Nanobody design against a STAS/SEC14 domain-containing protein

The starting design is a nanobody that sits mainly against the helices of its target, a STAS/SEC14 domain-containing protein from Flavobacteriaceae. Every structure and binding effect described here is a prediction from computation, not a measurement.

Target sequence: MKVVESSLFTHVVSSYSIVNGTVYFFENYYILEMTEGANVTFDNSRDLLELVNKHYGENQQFGIISNRVNSYSSNILDSDKFILHHKNAVGKAVVTYSKNSSINFELESHFCKLNKKEFNSLYEAIHWIEDLLNINRKTAV

Starting nanobody sequence: QVQLVESGGGLVQPGRSLRLSCAASGYSSRFAFGAWYRQAPGKQRELVASILSRLPPIYADSVKGRFTISRDNGKNTVYLQMNSLKPEDTAVYYCNVDDSEYWGQGTQVTVSS

Computed backbone of the complex, before any changes:
């Protein structure tokens, strides 16, 4: 389900067209949808990284949701570069809709050190991200 | 499997109030998104109000200032307080949570003198 086709769209804070797709910012997380056939690299993602810094800065924790409604390729070896520019990220939820996307998620997880989890629903991804954003607090008695 | 049960509809005169409730069951955790929709005869289902997490609710222009959506954090329940009801509010009201594929039976609201 694309963000624009979901009930989430009315609650988007801001959205931007970027080189590799579209990004939808919420208060404490963003949802990223890549264009069909995009070839994502660290170097061609500078526009996304600038927007993320504009919206959250260096001190606000946030979540990342990758909504894989389209097929795209990425340089797995760039994963460490992305992590260094997402120091405030609490985790990355990946929403998949096909077995091929699910297989790609497992392969990518071996090369990425960010706390990552796969889902088949945007709302389950949001639940997980929101739980992570609360978990960095001390446990109440 | 998600199940949605709407209640609180009825026949009322213009200017009166009703409170709708939506019980959501079959969840392993809390829902993030709750909304109320309505469908009048011969019309498409339209969004009335929605709430996402702790963000301010969003309302259709036709109900702003008269209707209030809320949720119970301790229960998987969504509410719609409907004040100053008008004949044009007559519809079957449906709730949905987290864009569920499953819909309830809805609850009929009829506003007539």
């Amino acid at each position: 389900m694309k963000v624009v086709e979901s009930s989430l769209f009315t609650h988007v804070v801001s959205s931007y067209s970027i080189v590799n797709g579209t990004v939808y910012f919420f208060e404490n997380y963003y949802i990223l949808e890549m264009t069909e056939g995009a070839n994502v690299t660290f170097d061609n993602s500078r526009d996304l990284l600038e927007l993320v810094n504009k919206h959250y800065g260096e001190n606000q924790q946030f979540g990342i949701i990758s909504n894989r409604v389209n097929s795209y390729s990425s340089n797995i070896l760039d994963s460490d570069k992305f992590i260094l520019h997402h120091k405030n990220a609490v985790g990355k939820a990946v929403v998949t809709y096909s077995k091929n996307s699910s297989i790609n998620f497992e392969l990518e997880s071996h090369f990425c050190k960010l706390n990552k989890k796969e889902f088949n629903s945007l709302y389950e991804a949001i639940h997980w991200i929101e739980d992570l954003l609360n978990i960095n607090r001390k446990t109440a008695v | 499997q998600v199940q949605l049960v709407e209640s609180g509809g009825g026949l009322v005169q213009p200017g009166r109030s009703l409170r709708l409730s939506c019980a959501a069951s079959g969840y392993s955790s809390r829902f993030a998104f709750g909304a109320w929709y309505r469908q009048a005869p011969g019309k498409q289902r339209e969004l009335v109000a929605s709430i996402l997490s702790r963000l301010p609710p969003i309302y259709a222009d036709s109900v702003k200032g008269r209707f209030t959506i809320s949720r119970d954090n301790g229960k998987n329940t969504v509410y719609l307080q409907m004040n100053s009801l008008k004949p044009e509010d007559t519809a079957v009201y449906y709730c949905n949570v987290d864009d569920s594929e499953y819909w309830g039976q809805g609850t009929q609201v009829t506003v007539s003198s």

Residues are numbered sequentially along each chain, without an antibody numbering scheme. In the binder's CDR1, F33 rests against the target's S7, H11 and Y123, while R30 makes a backbone hydrogen bond to H127 and a salt bridge with D131. Framework residue Y37 hydrogen bonds to the target's S7. In CDR2, S50 hydrogen bonds to the target's H11 and S53 to its E130, L52 lies against its L8, H11 and F26, and I58 meets its T10 and H11. In CDR3, D98 leans on the target's Y123 and hydrogen bonds to its H127, while D99 touches its M1 and hydrogen bonds to S7 and Y123. All replacements below are in the binder.

Trial 1. With F33L in CDR1 and D98N in CDR3, the nanobody is predicted to bind more tightly than the starting design. Leucine keeps the phenylalanine's contacts with the target's S7 and Y123 but trades H11 for L8, a natural partner for an aliphatic side chain. The neutral N98 stays against Y123 and gives up the hydrogen bond to H127, and the binder's R30 loses its salt bridge with D131. Better nonpolar fit may outweigh these losses, though neither replacement can be credited alone. Both carry forward into the best design so far.

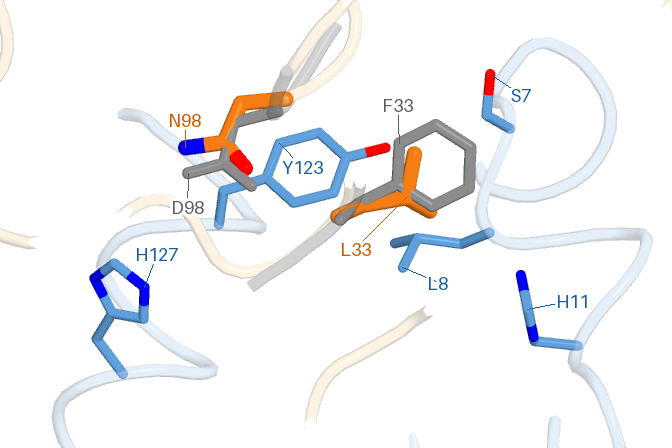
F33L and D98N near the target's S7, L8, H11, Y123 and H127, with old side chains gray, new ones orange and target residues blue. The close-ups each come from a single predicted structure, whose polar contacts are dashed; the text counts only contacts that most of the models share.

Trial 2. S50G, I51T, L52N and P56T, all in CDR2, send computed binding far down. Beforehand, S50 hydrogen bonds to the target's H11, L52 nestles against L8, H11 and F26, and I51 and P56 just graze H11. The variant cannot be placed reliably, so its contacts are unknown. Removing the serine hydroxyl and putting a polar amide against a largely nonpolar patch are both plausible causes. The set is dropped.

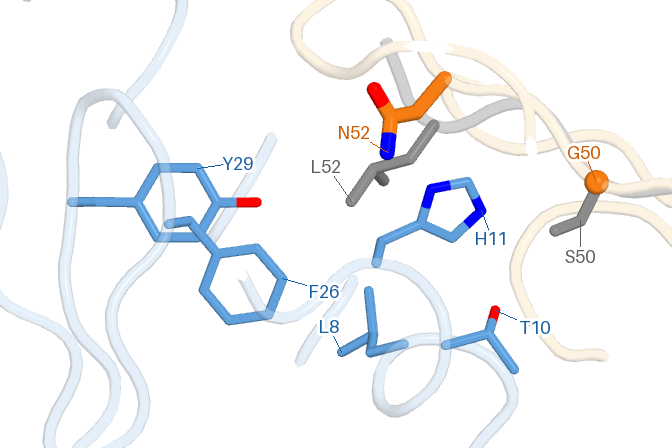
L52N and S50G, laid onto the earlier design's pose, with the target's L8, T10, H11, F26 and Y29.

Trial 3. F31L in CDR1 and S53D in CDR2 give a much lower predicted affinity, with no dependable binding position. F31 has no lasting contact with the target, whereas S53 hydrogen bonds to its E130. Aspartate would replace that hydrogen bond donor with a negative charge beside another negative charge, although F31 might also matter by supporting its own loop. Neither replacement is kept.

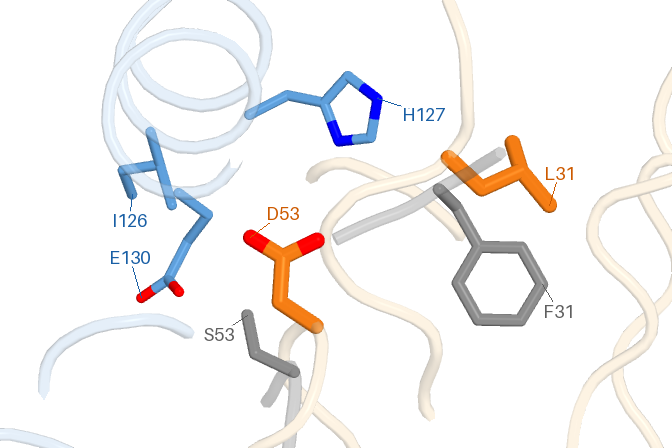
S53D and F31L with the target's I126, H127 and E130.

Trial 4. After S29G in CDR1 and R54K in CDR2, the design ranks about level with the best design so far. Glycine loses the hydrogen bond that S29 makes to the target's H127. Lysine keeps the positive charge but only brushes the target's N134, where arginine lies against I135. Neither old contact appears essential, and the pair is not adopted.

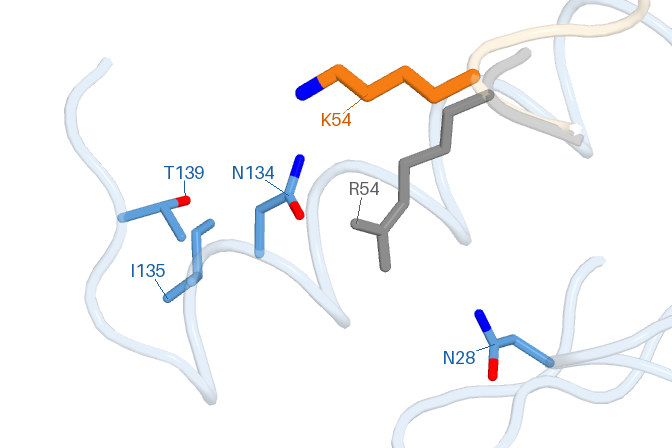
R54K with the target's N28, N134, I135 and T139.

Trial 5. The CDR2 pair S53D and R54W is predicted to destabilize the complex greatly. No trustworthy arrangement emerges to show what replaces the S53 hydrogen bond to the target's E130 or the R54 contact with its I135. S53D is shared with trial 3, which strengthens the case for charge repulsion, but the bulky tryptophan could do harm of its own. Both are discarded.

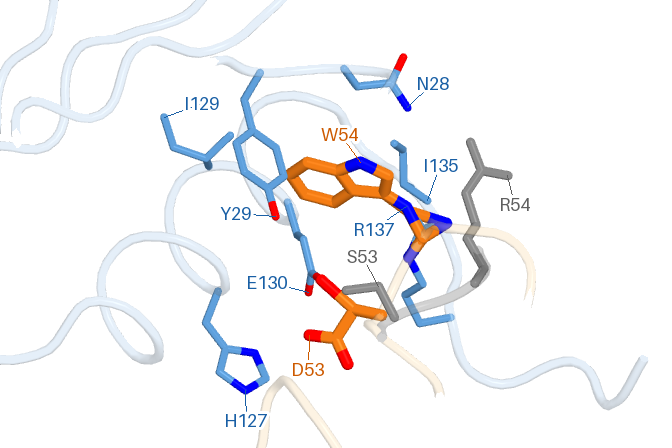
R54W and S53D with target residues including H127, E130, I135 and R137.

Trial 6. A32T and L33Y in CDR1 leave computed binding essentially unchanged. Alanine touches the target's Y123, while threonine also hydrogen bonds to that residue's backbone and reaches I126. Tyrosine keeps the leucine's contacts with S7 and Y123 but loses L8. The gain and the loss may cancel, or both may be minor. The best design so far stays as it is.

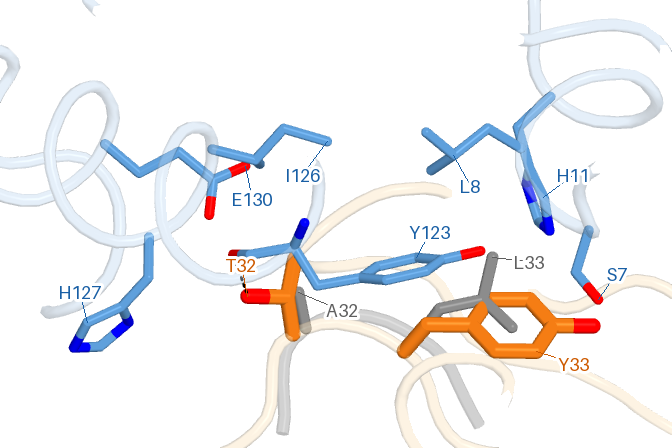
L33Y and A32T with target residues including S7, L8, Y123 and I126.

Trial 7. Combining F31L in CDR1, L55F in CDR2, and N98D and D99P in CDR3 yields a design that ranks far lower and has no reliable placement. Among the old residues, F31 makes no steady contact, L55 touches the target's E27 and N98 its Y123. D99 fits against the target's M1, S6, S7 and Y123, hydrogen bonding to Y123 and to both the side chain and backbone of S7. Proline cannot supply those carboxylate bonds and also constrains the loop, making it a likely culprit among the four. None carries forward.

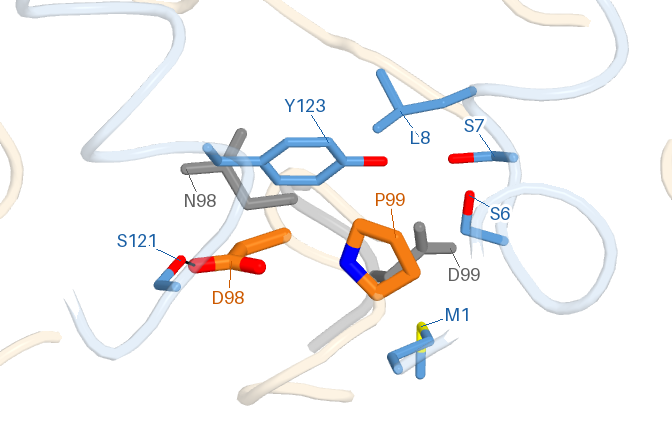
D99P and N98D with target residues including M1, S6, S7 and Y123.

Trial 8. With R54E in CDR2 and D99S in CDR3, the nanobody is predicted to bind much more weakly, and where it would sit is unclear. Serine is polar, but it is shorter than aspartate and uncharged, so it probably cannot link the target's S7 and Y123 in the same way. Glutamate reverses the charge of a residue that lies against the target's I135, in a loop that also faces the acidic E130. Either could be responsible, and both are set aside.

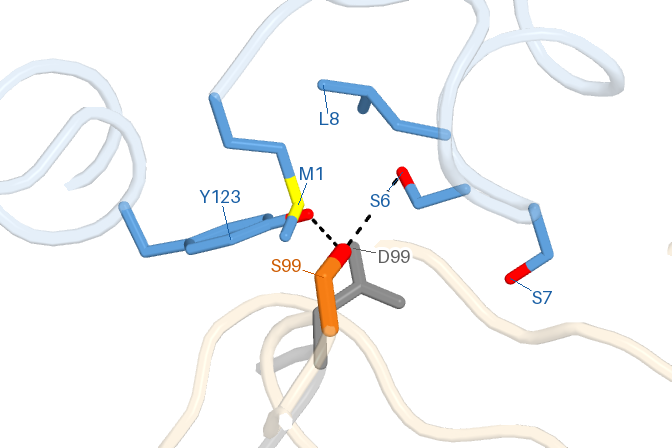
D99S with the target's M1, S6, S7, L8 and Y123.

Trial 9. S28D in CDR1 and I58L in CDR2 lower the predicted affinity. Position 28 has no steady target contact before or after. L58 keeps the isoleucine's contact with the target's H11 and adds T10, while the binder's L33 loses touch with L8. That loss might contribute, but it also occurs in trial 6 without a net cost, so the contacts do not clearly explain the result. The pair is not kept.

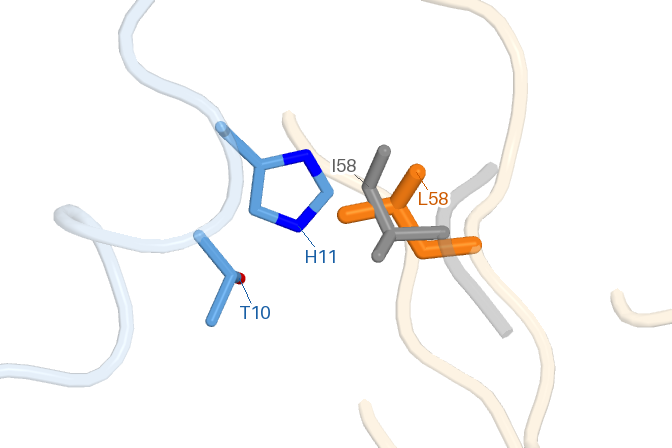
I58L with the target's T10 and H11.

Trial 10. Computed binding goes down sharply with R30Y and L33R in CDR1. In the best design so far, R30 forms a salt bridge with the target's E130 and a hydrogen bond with its N136, and L33 sits among S7, L8 and Y123. The variant has no credible bound position. Tyrosine cannot make the salt bridge, and arginine at 33 would push a charge into a site so far filled by uncharged, largely hydrophobic side chains. Both are dropped.

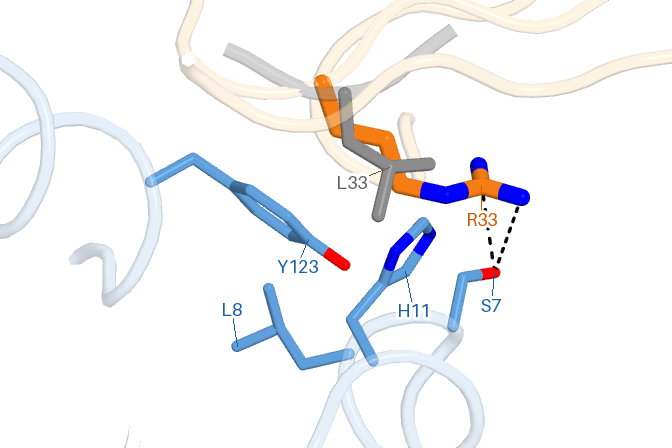
L33R with the target's S7, L8, H11 and Y123.

Trial 11. N98W and D99S in CDR3 are predicted to destabilize the complex severely, leaving its geometry uncertain. Tryptophan may be too large for the place N98 occupies against the target's Y123. Serine, as in trial 8, removes the carboxylate that bonds to S7 and Y123. Neither is retained.

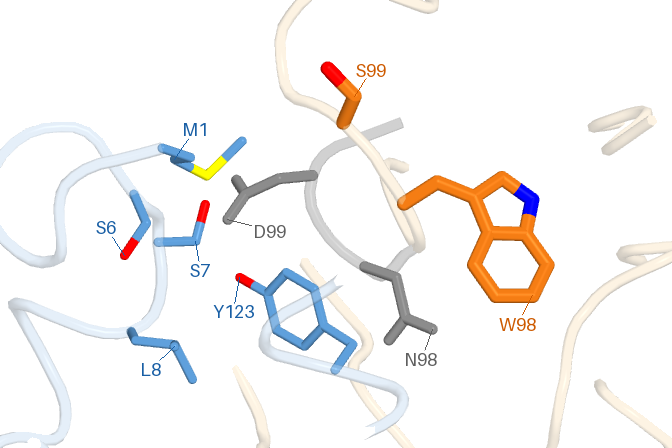
D99S and N98W, laid onto the earlier design's pose, with the target's M1, S6, S7, L8 and Y123.

Trial 12. The design carrying R30P in CDR1 and N98D in CDR3 ranks higher. Proline gives up the arginine's salt bridge with the target's E130 and hydrogen bond to N136, and rests against H127 instead. Position 98 touches Y123 as either residue. The rigid proline ring may help hold CDR1 in a suitable shape, though its effect is not separated from that of N98D. The salt bridge appears dispensable, which shifts suspicion in trial 10 toward L33R. Both replacements enter the best design so far.

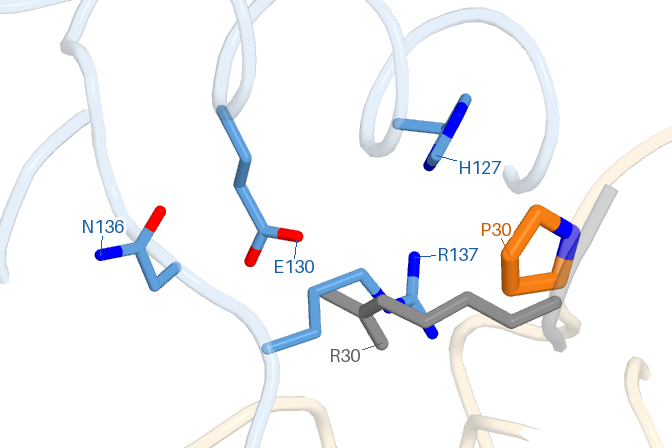
R30P with the target's H127, E130, N136 and R137.

Trial 13. F31R and L33Y in CDR1, L55K in CDR2 and D99S in CDR3 make predicted affinity far lower, and no convincing complex is obtained. Before the change, F31 has no stable target contact, L33 meets the target's S7, L8 and Y123, L55 meets its E27, and D99 bonds to S7 and Y123. Since Y33 is tolerated alongside T32 in trial 6, the loss of D99 is a stronger suspect, though the new positive charges may contribute. The set is discarded.

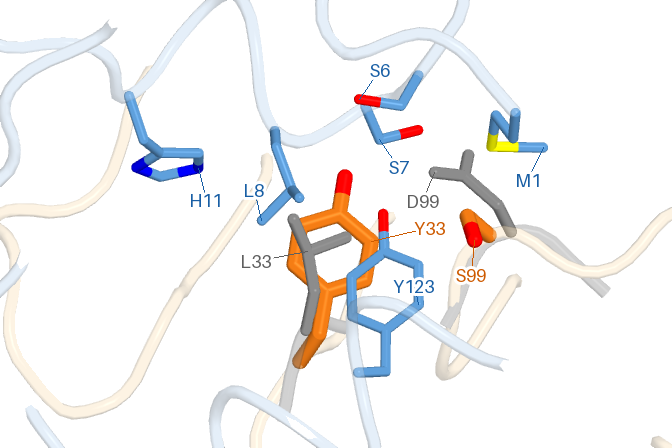
D99S and L33Y, laid onto the earlier design's pose, with target residues including S7, L8, H11 and Y123.

Trial 14. I51L in CDR2 with D99F in CDR3 is predicted to bind far more weakly, without a well-defined position on the target. I51L is a conservative change at a residue that hardly reaches the target's H11. Phenylalanine puts a large nonpolar ring where D99 accepts hydrogen bonds from S7 and Y123, so it is the likelier cause. Neither goes forward.

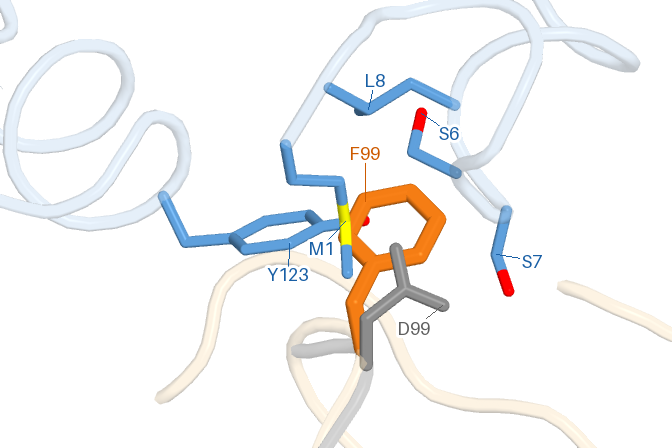
D99F, laid onto the earlier design's pose, with the target's M1, S6, S7, L8 and Y123.

Trial 15. With S53G, P56N and P57T in CDR2 and D98N in CDR3, computed binding goes up. Where P56 only skims the target's H11, N56 lies against it and hydrogen bonds to it through both backbone and side chain. T57 comes lightly into contact with H11, G53 loses the hydrogen bond to E130, and N98 stays against Y123. Elsewhere, the binder's A32 gains the target's I126, L33 trades L8 for H11, and D99 loses M1. Removing the prolines may let CDR2 settle around H11, though no replacement is tested alone. All four are kept.

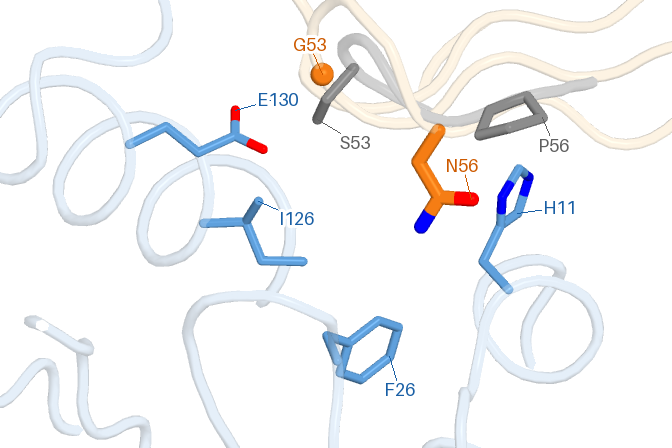
S53G and P56N with the target's H11, F26, I126 and E130.

The design from trial 15 is the best overall. It carries R30P, F33L, S53G, P56N, P57T and D98N and ranks far higher than the start, with moderate confidence in its predicted interface.

Final nanobody sequence: QVQLVESGGGLVQPGRSLRLSCAASGYSSPFALGAWYRQAPGKQRELVASILGRLNTIYADSVKGRFTISRDNGKNTVYLQMNSLKPEDTAVYYCNVNDSEYWGQGTQVTVSS

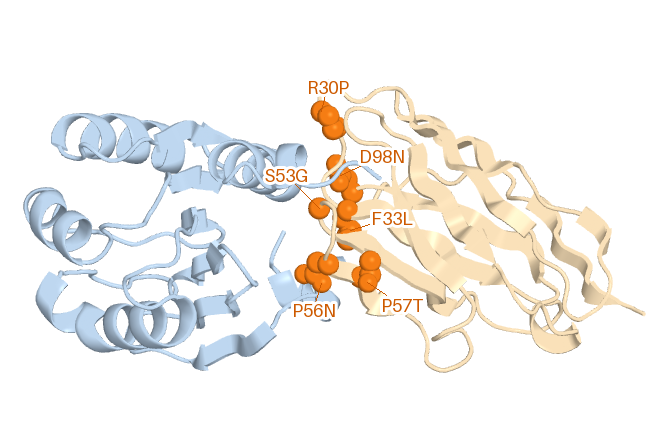
The whole final complex, with the target pale blue, the binder pale orange and the side chains that differ from the start as orange spheres.

The predictions favor a binder that engages the target's S7, H11 and Y123. Aspartate at binder position 99 links S7 and Y123, and every variant lacking it ranks far lower, although each has other replacements too. Around the target's H11, the favored arrangement is hydrogen bonding from S50 and N56, with nonpolar support from L33, I58 and L52, the last also covering the target's L8 and F26. Along the other helix, the binder's compact P30 and A32 suit H127, I126 and Y123, and position 98 accepts either asparagine or aspartate. Salt bridges from position 30 and the hydrogen bond from position 53 appear optional. With the caution that these changes come in combinations, the predictions argue against replacing D99, placing an acid at 53 near the target's E130, putting arginine at 33 or tryptophan at 98, and stripping away the S50 hydroxyl and L52's hydrophobic side chain.